Client: What is the target?

Consultant: Nitrogen regulatory protein P-II from Spiroplasma, or possibly one domain of it. The site spans a helix, several strands and nearby loops.

Client: The target sequence is: MLVKEKSNLLVVYLESGEDIEQQIQNIVREYKLIDAKITGYGYLQRMEYGVLAQVDPFFLSKILKEGLVTVTNINGLVDNRESSIMINAVDDKFERHQGRLISGIVVNSFNIILEIYKTE

The starting 93-residue minibinder is: GEEEKREALVEEAMFEIRLYEYFVDDREAQKIFIKYAKILVENADKKIKKRYKEAIKRFHYAFTYFVKKNPEDKELKRLKKELDKIVKEIEAQ

The predicted pose of the binder on its target:
Amino acid sequence: MLVKEKSNLLVVYLESGEDIEQQIQNIVREYKLIDAKITGYGYLQRMEYGVLAQVDPFFLSKILKEGLVTVTNINGLVDNRESSIMINAVDDKFERHQGRLISGIVVNSFNIILEIYKTE
Amino acid sequence: GEEEKREALVEEAMFEIRLYEYFVDDREAQKIFIKYAKILVENADKKIKKRYKEAIKRFHYAFTYFVKKNPEDKELKRLKKELDKIVKEIEAQ
């Protein structure tokens, strides 16, 4: 993982084998982030995510995609030191993979921008 | 020091809990719930309860349904009672 600081932005470059959620947690800890916006795109070889299954009680169903996916975007927040990420992806059979990210193992590259909000 | 180790344990627990908090029917999530409920109950001090107030309340919601699905598990009931105390303390603030 390579991190470049540019004003209130962290530009993050993930490499093959790194996990999106784990590396964001490492950044939150190292840079002592409290609140931030998360955006990004890239490529994964494994993706574990959830989709809304019911609302009373509020549960998601877990889905595992083993294989190559193109992630057109992630969108999320660091909210009081906790990351939460929604992911939009398509696989090599053009099937959609969308939902709340649990784990995403990078293949080749994945680029993330963290926009840090000032705390007062 | 011991305080830094305790904080690191709780931070890992809150991270893992956050990843799995809405997956109550998932076997991997259930193992995470048990493991990290124990860590949270044993290590949550006033600072941690304040910092992670909303996350702890979300976990309590999920854990409540997990216990309901396993009504004969006495250890889950014990952990639930301890989490109830923590949430009650948090809500009294």
């Amino acid at each position: 993982m390579l991190v470049k600081e540019k004003s209130n932005l962290l530009v993050v470059y993930l490499e093959s084998g790194e996990d999106i959620e784990q590396q964001i947690q490492n950044i939150v800890r190292e840079y002592k982030l409290i609140d931030a916006k998360i955006t990004g795109y890239g490529y994964l070889q494994r993706m574990e995510y959830g989709v809304l299954a019911q609302v009373d009680p509020f549960f998601l169903s877990k889905i595992l995609k083993e294989g190559l996916v193109t992630v057109t975007n992630i969108n999320g927040l660091v909210d009081n030191r906790e990351s939460s990420i929604m992911i939009n992806a398509v696989d090599d059979k053009f099937e959609r993979h969308q939902g709340r990210l649990i784990s995403g193992i990078v293949v080749n590259s994945f680029n993330i921008i963290l926009e840090i909000y000032k705390t007062e | 020091g011991e305080e830094e180790k305790r904080e690191a344990l709780v931070e890992e627990a809150m991270f893992e809990i956050r990843l799995y908090e809405y997956f109550v029917d998932d076997r991997e999530a259930q193992k995470i719930f048990i493991k990290y409920a124990k860590i949270l109950v044993e290590n949550a001090d006033k600072k941690i309860k304040k910092r992670y107030k909303e996350a702890i309340k979300r976990f309590h919601y999920a854990f409540t349904y997990f216990v309901k699905k396993n009504p004969e598990d006495k250890e889950l009931k014990r952990l639930k009672k301890e989490l109830d105390k923590i949430v009650k303390e948090i809500e009294a603030q």

How do they meet?

Consultant: The binder's first helix lies against the target's Glu21, Gln25 and Ile102. The following loop runs along target residues 58 to 62, and the third helix reaches the target's Pro57, Phe59 and Glu82. All structures and outcomes here are computed, with no experimental confirmation. Each round tests swaps in the incumbent, the best binder so far.

Client: Tighter or looser binding after Glu21 to Trp and Tyr22 to Asp?

Consultant: Looser, by prediction. Binder Glu21 had a salt bridge to target Arg100, while Tyr22 lay against target Phe58, Leu60 and Arg100. The variant has no reliable placement, and either swap could be responsible.

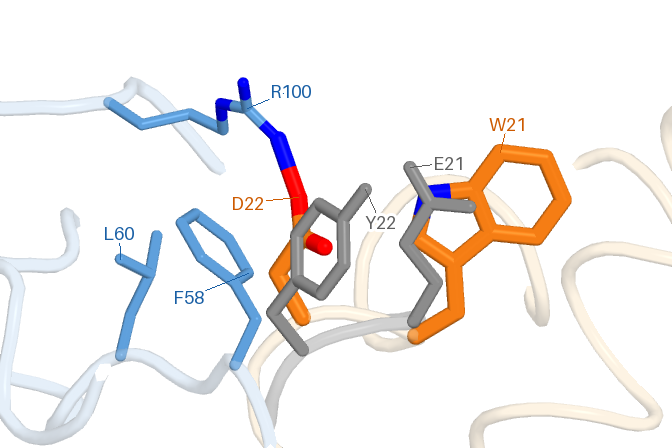
Glu21 to Trp and Tyr22 to Asp near target Phe58, Leu60 and Arg100, with old side chains gray, new ones orange and target residues blue. In every panel, a dashed line is a polar contact in that particular model; the description keeps to bonds found in a majority of the models.

Client: Does binding get worse or better with Glu11 to Lys and Phe23 to Leu?

Consultant: Worse, the prediction says. Binder Glu11 only grazed the target's Gln25 and Arg29, but Phe23 nestled among its Gly50, Leu60, Ser61, Lys62 and Ile102. No dependable arrangement emerges, so contacts cannot explain the result.

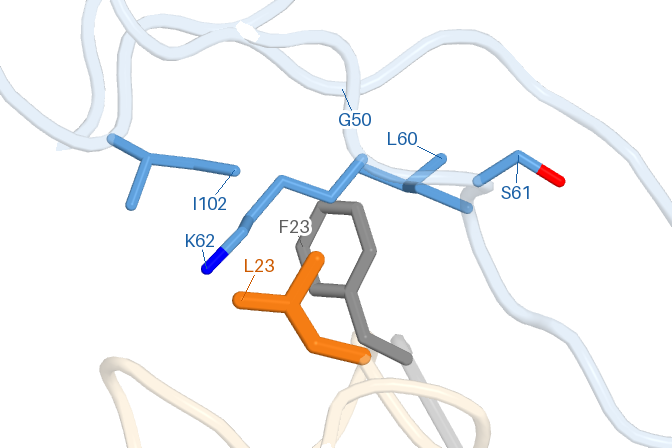
Phe23 to Leu near target Leu60, Lys62 and Ile102.

Client: Rank Leu19 to Arg plus Tyr65 to Trp against the incumbent.

Consultant: The variant is predicted stronger and takes over. Leu19 touched target Glu21 and Ile102. Arginine still rests on Ile102, hydrogen-bonds to its backbone and pairs with target Asp19. Trp65 covers target Pro57 and Phe59 as tyrosine did, with a broader ring. Either swap may help.

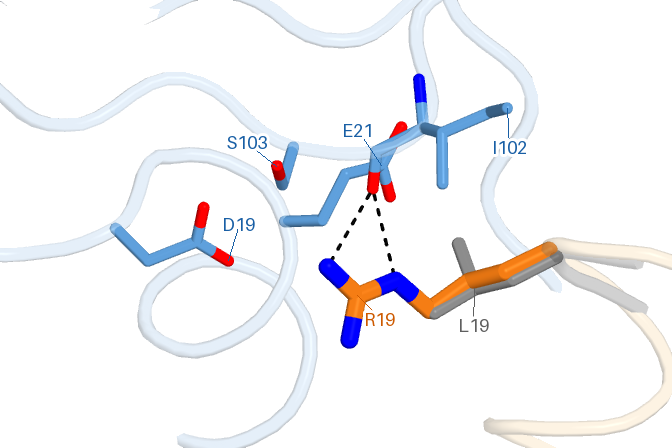
Leu19 to Arg near target Asp19, Glu21 and Ile102.

Client: Is Glu21 to Arg with Tyr22 to Lys going to bind worse?

Consultant: Yes, worse, as modelled. Both new positive charges sit near target Arg100, where Glu21 offered a salt bridge. Lys22 keeps the backbone hydrogen bond to target Leu60, so repulsion is a likely culprit.

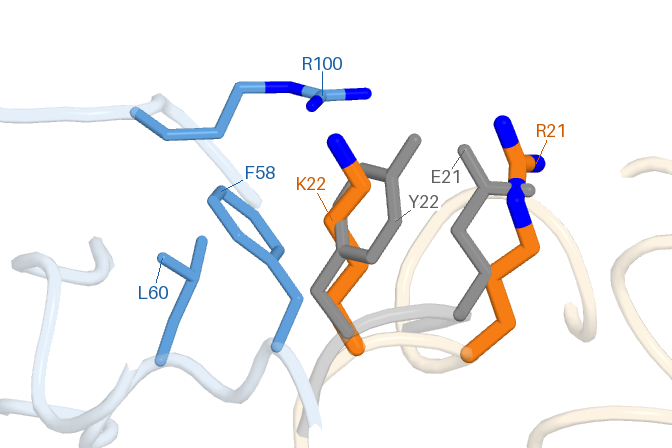
Glu21 to Arg and Tyr22 to Lys near target Leu60 and Arg100.

Client: Would you expect Tyr20 to His to destabilise the complex?

Consultant: No, it is predicted to be stabilised, and His20 stays. Tyrosine leaned on target Ile102, whereas histidine has no lasting contact. The benefit may be indirect: binder Asp25 now hydrogen-bonds to target Ser61, and binder Arg51 replaces Arg58 as the partner of target Glu82.

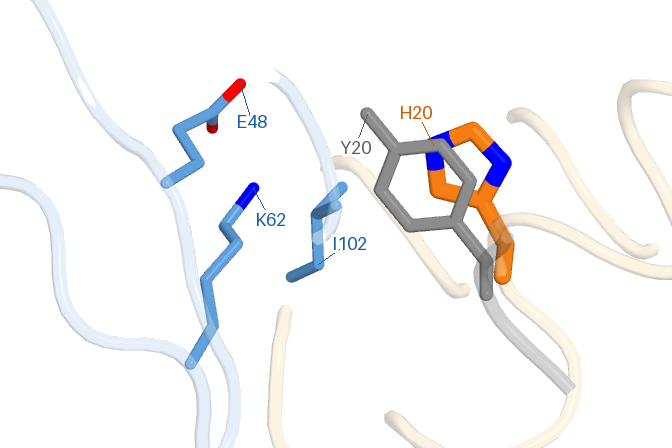
Tyr20 to His near target Glu48, Lys62 and Ile102.

Client: Tighter or looser after Asp25 to Gln and Asp26 to Glu?

Consultant: Looser, computationally. Position 25 loses its hydrogen bond to target Ser61, and binder residues 26 and 28 lose their salt bridges to target Lys62. Glu26 retains the charge, so side-chain length may matter too.

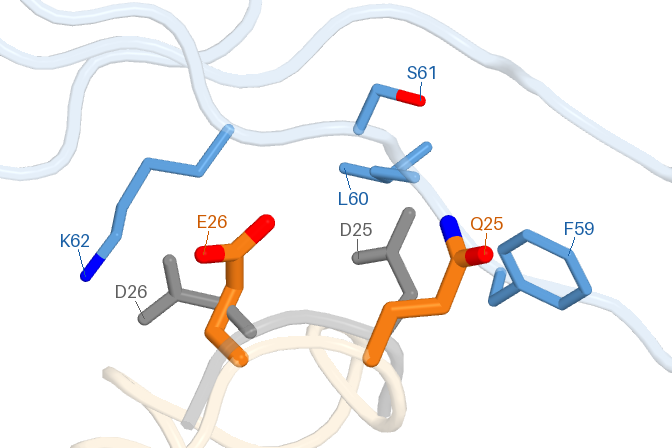
Asp25 to Gln and Asp26 to Glu near target Phe59, Ser61 and Lys62.

Client: Is binding worse or better with Val24 to Tyr?

Consultant: Much worse, by prediction. Tyrosine keeps valine's contact with target Phe59 and adds a hydrogen bond to target Phe58's backbone. However, binder Trp65 comes away from target Gln54 and Phe59, and Asp25 loses its bond to target Ser61. The ring probably crowds its neighbours.

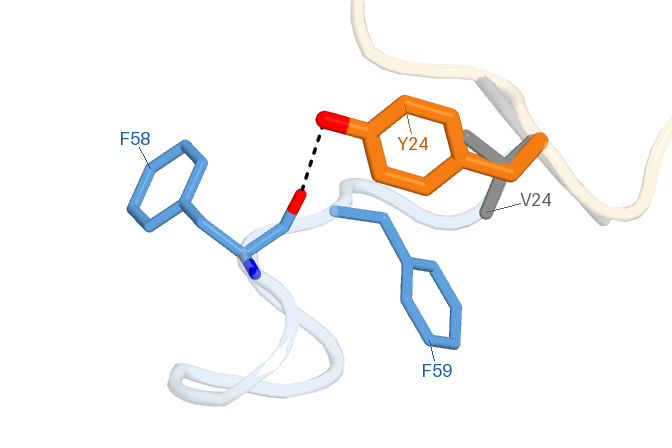
Val24 to Tyr near target Phe58 and Phe59.

Client: Which binds more strongly, the incumbent or Glu11 to Leu with Phe15 to Asp?

Consultant: Neither; they look equivalent in the prediction, so the incumbent stays. Glu11's salt bridge to target Arg29 goes, as does Phe15's packing against target Glu21 and Gln25. Asp15 takes over the bridge and hydrogen-bonds to Gln25, plausibly compensating.

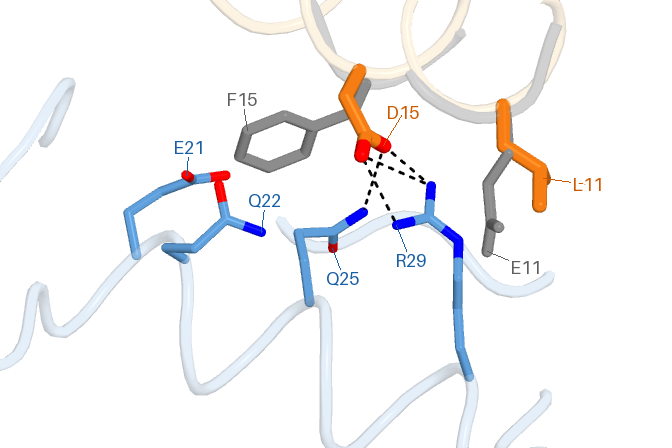
Glu11 to Leu and Phe15 to Asp near target Gln25 and Arg29.

Client: Will Phe15 to Asn with Trp65 to Ser bind worse?

Consultant: Yes, far worse, as computed. Asn15 keeps target Gln25 but loses target Glu21. Of the target's Gln54, Pro57 and Phe59, all covered by tryptophan, serine reaches only Pro57. Since Phe15 was replaceable last round, I suspect the missing tryptophan, though it is not isolated.

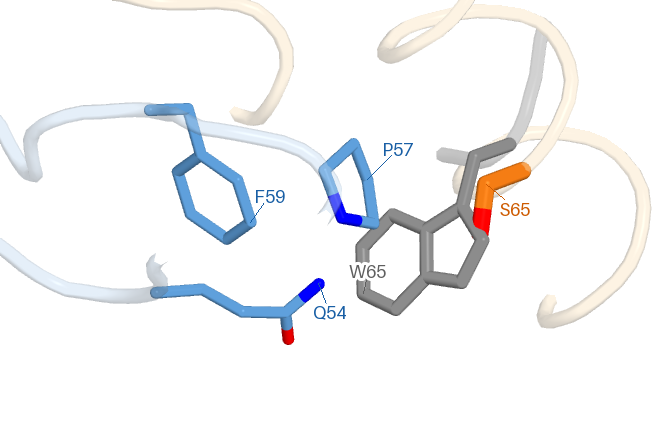
Trp65 to Ser near target Gln54, Pro57 and Phe59.

Client: Would Phe23 to Val with Ala29 to Ser destabilise the complex?

Consultant: No, the prediction is a more stable complex, and both swaps carry forward. Valine retains only target Lys62 from phenylalanine's broad contacts. Ser29 hydrogen-bonds to that lysine, where alanine had no steady partner, and binder Arg19 engages target Asp19 and Ile102 more fully. These gains may outweigh the lost packing.

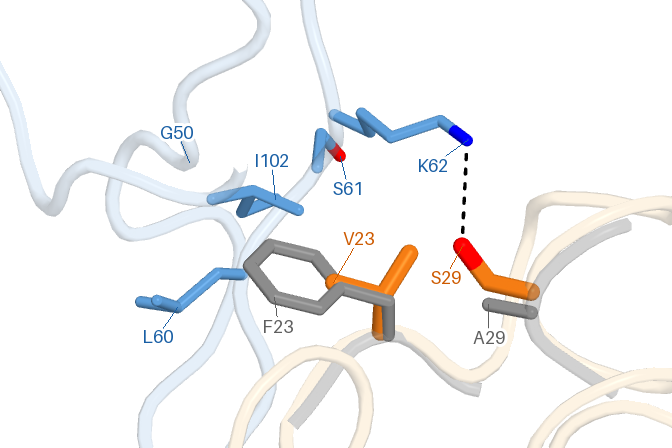
Phe23 to Val and Ala29 to Ser near target Leu60, Lys62 and Ile102.

Client: Tighter or looser after Glu11 to Gln and Glu21 to Pro?

Consultant: Far looser, as modelled. Salt bridges to the target's Arg29 and Arg100 give way to uncharged contacts. Proline may also distort the binder's loop, since Tyr22 stops packing against target Leu60.

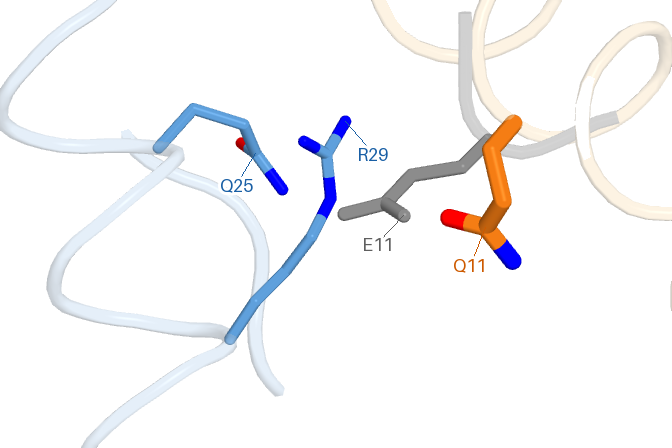
Glu11 to Gln near target Gln25 and Arg29.

Client: Worse or better with Arg19 to Lys and Tyr22 to Asp?

Consultant: Much worse, by prediction. Arg19 held target Asp19 and Ile102, and Tyr22 covered target Phe58, Leu60 and Arg100. The variant's position is uncertain, as it was with Asp22 before. That suggests aspartate suits this largely hydrophobic patch poorly, though it never appears alone.

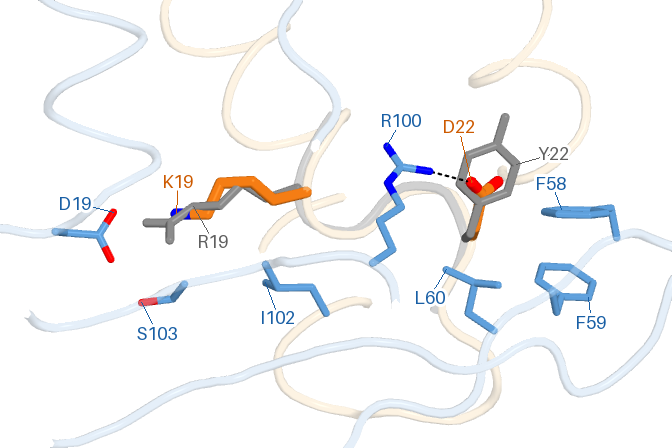
Arg19 to Lys and Tyr22 to Asp near target Asp19, Phe58, Leu60 and Ile102.

Client: Rank Ala62 to Tyr against the incumbent.

Consultant: The incumbent is predicted far stronger. Alanine touched target Pro57, and tyrosine reaches target Phe58 too. But binder Tyr61 leaves Pro57, and binder Glu21 loses its bridge to target Arg100. The extra bulk probably shifts the fit.

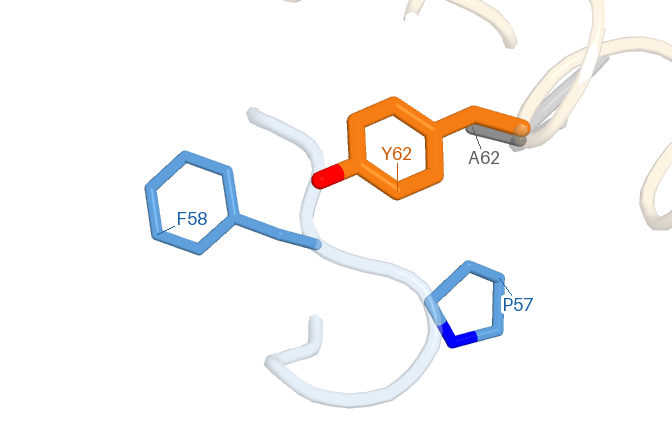
Ala62 to Tyr near target Pro57 and Phe58.

Client: Is Glu28 to Met with Arg51 to His going to bind worse?

Consultant: Yes, far worse, computationally. Methionine only brushes target Lys62, which glutamate bridged. Histidine loses arginine's bridge to target Glu82 and its bond to target Asn80's backbone. Binder Arg58 picks up Glu82, apparently without making up the loss.

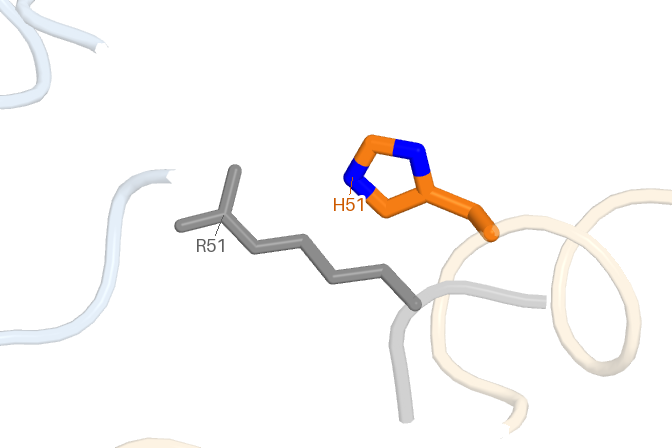
Arg51 to His, with the old binder overlaid on the new pose and no target residue near enough to draw.

Client: Would you expect His20 to Tyr with Ala55 to Arg to destabilise the complex?

Consultant: No, predicted stability rises, making this the incumbent. Histidine skimmed target Lys62 and Ile102, whereas tyrosine rests on Ile102 and hydrogen-bonds to target Glu48. Arg55 bridges to target Glu82, where alanine had no regular contact, though binder Glu21 loses its bridge to target Arg100. Histidine beat tyrosine earlier, so the gain may come from Arg55 or the changed surroundings.

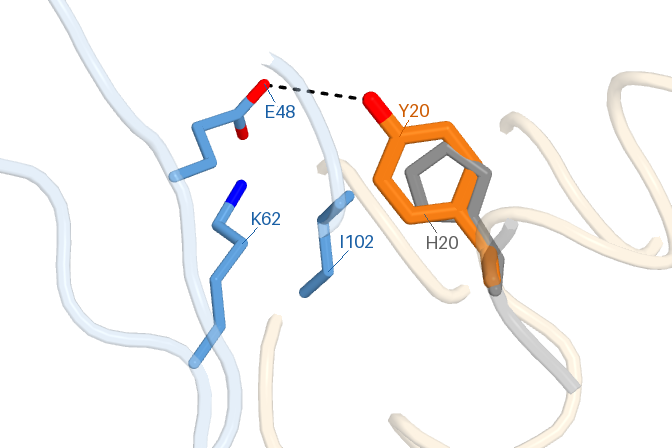
His20 to Tyr near target Glu48, Lys62 and Ile102.

Client: Tighter or looser after Tyr22 to Phe?

Consultant: Neither, really, in the prediction, so tyrosine stays. Phenylalanine keeps the packing against target Phe58, Leu60 and Arg100, and the backbone bond to Leu60. The hydroxyl seems dispensable.

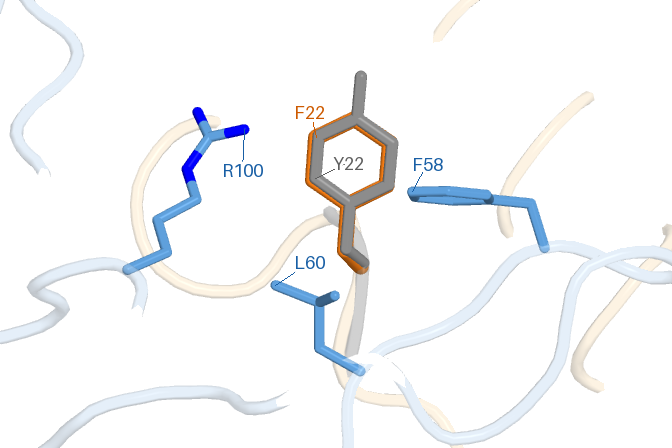
Tyr22 to Phe near target Phe58, Leu60 and Arg100.

Client: Worse or better with Tyr20 to Leu?

Consultant: Worse, as modelled. Leucine cannot hydrogen-bond to target Glu48 and scarcely reaches target Ile102. Binder Arg19 also loses its bonds to target Asp19 and Ile102. A polar ring here may help position that arginine.

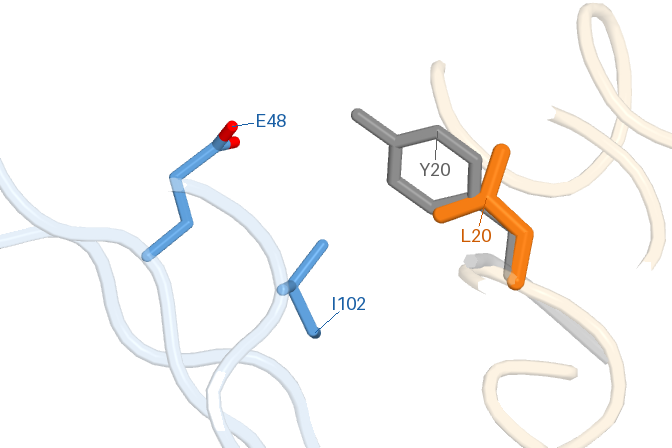
Tyr20 to Leu near target Glu48 and Ile102.

Client: Rank Asp26 to Phe plus Arg55 to Lys against the incumbent.

Consultant: The incumbent is predicted to bind much more strongly. Lys55 preserves the bridge to target Glu82. Phe26 merely lies against target Lys62, losing aspartate's salt bridge, and binder Glu28's bridge goes too. That points toward position 26, without isolating it.

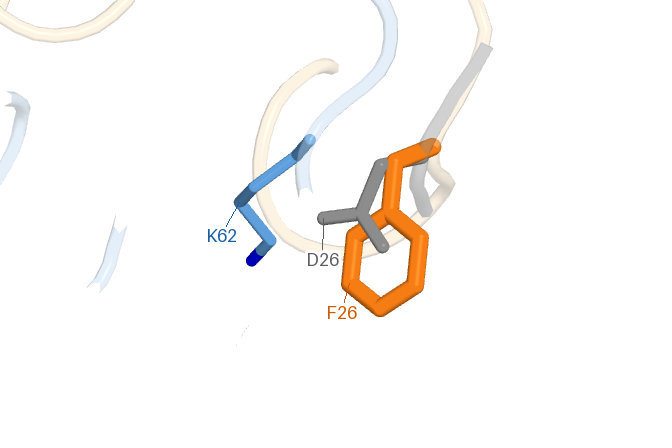
Asp26 to Phe near target Lys62.

Client: Which design is best overall?

Consultant: The one from round fifteen, predicted to bind far better than the start, with a confidently modelled interface. It carries Leu19 to Arg, Phe23 to Val, Ala29 to Ser, Ala55 to Arg and Tyr65 to Trp, with position 20 back at tyrosine.

Its sequence is: GEEEKREALVEEAMFEIRRYEYVVDDRESQKIFIKYAKILVENADKKIKKRYKERIKRFHYAFTWFVKKNPEDKELKRLKKELDKIVKEIEAQ

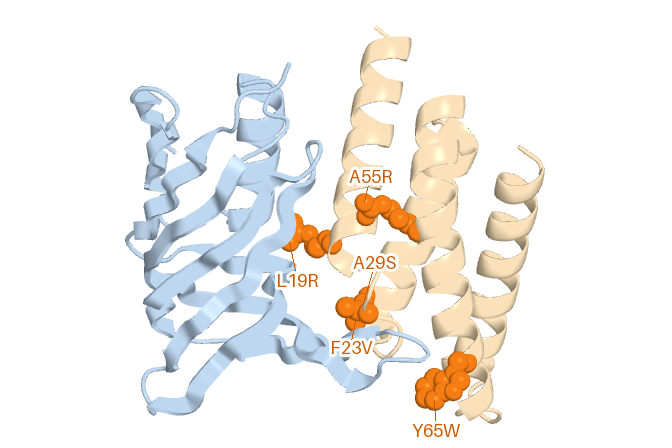
The final complex, with the target pale blue, the binder pale orange and side chains differing from the start as orange spheres.

Client: What does this target want from a binder?

Consultant: The predictions favor aromatic cover surrounded by matched charges. Binder position 22 suits Tyr or Phe against target Phe58 and Leu60, and 65 suits a large ring over target Pro57 and Phe59. Position 20 prefers a polar ring, while 24 and 62 do best kept small.

They also favor arginine at 19 for target Asp19 and Ile102, positive side chains at 51 and 55 for target Glu82, Asp25 for target Ser61, Asp26 and Glu28 for target Lys62, and an acid at 11 or 15 for target Arg29. Several of these preferences rest on paired swaps. They argue against positive charges beside target Arg100, proline at 21, aspartate at 22, and bulk that adds a contact while displacing its neighbours.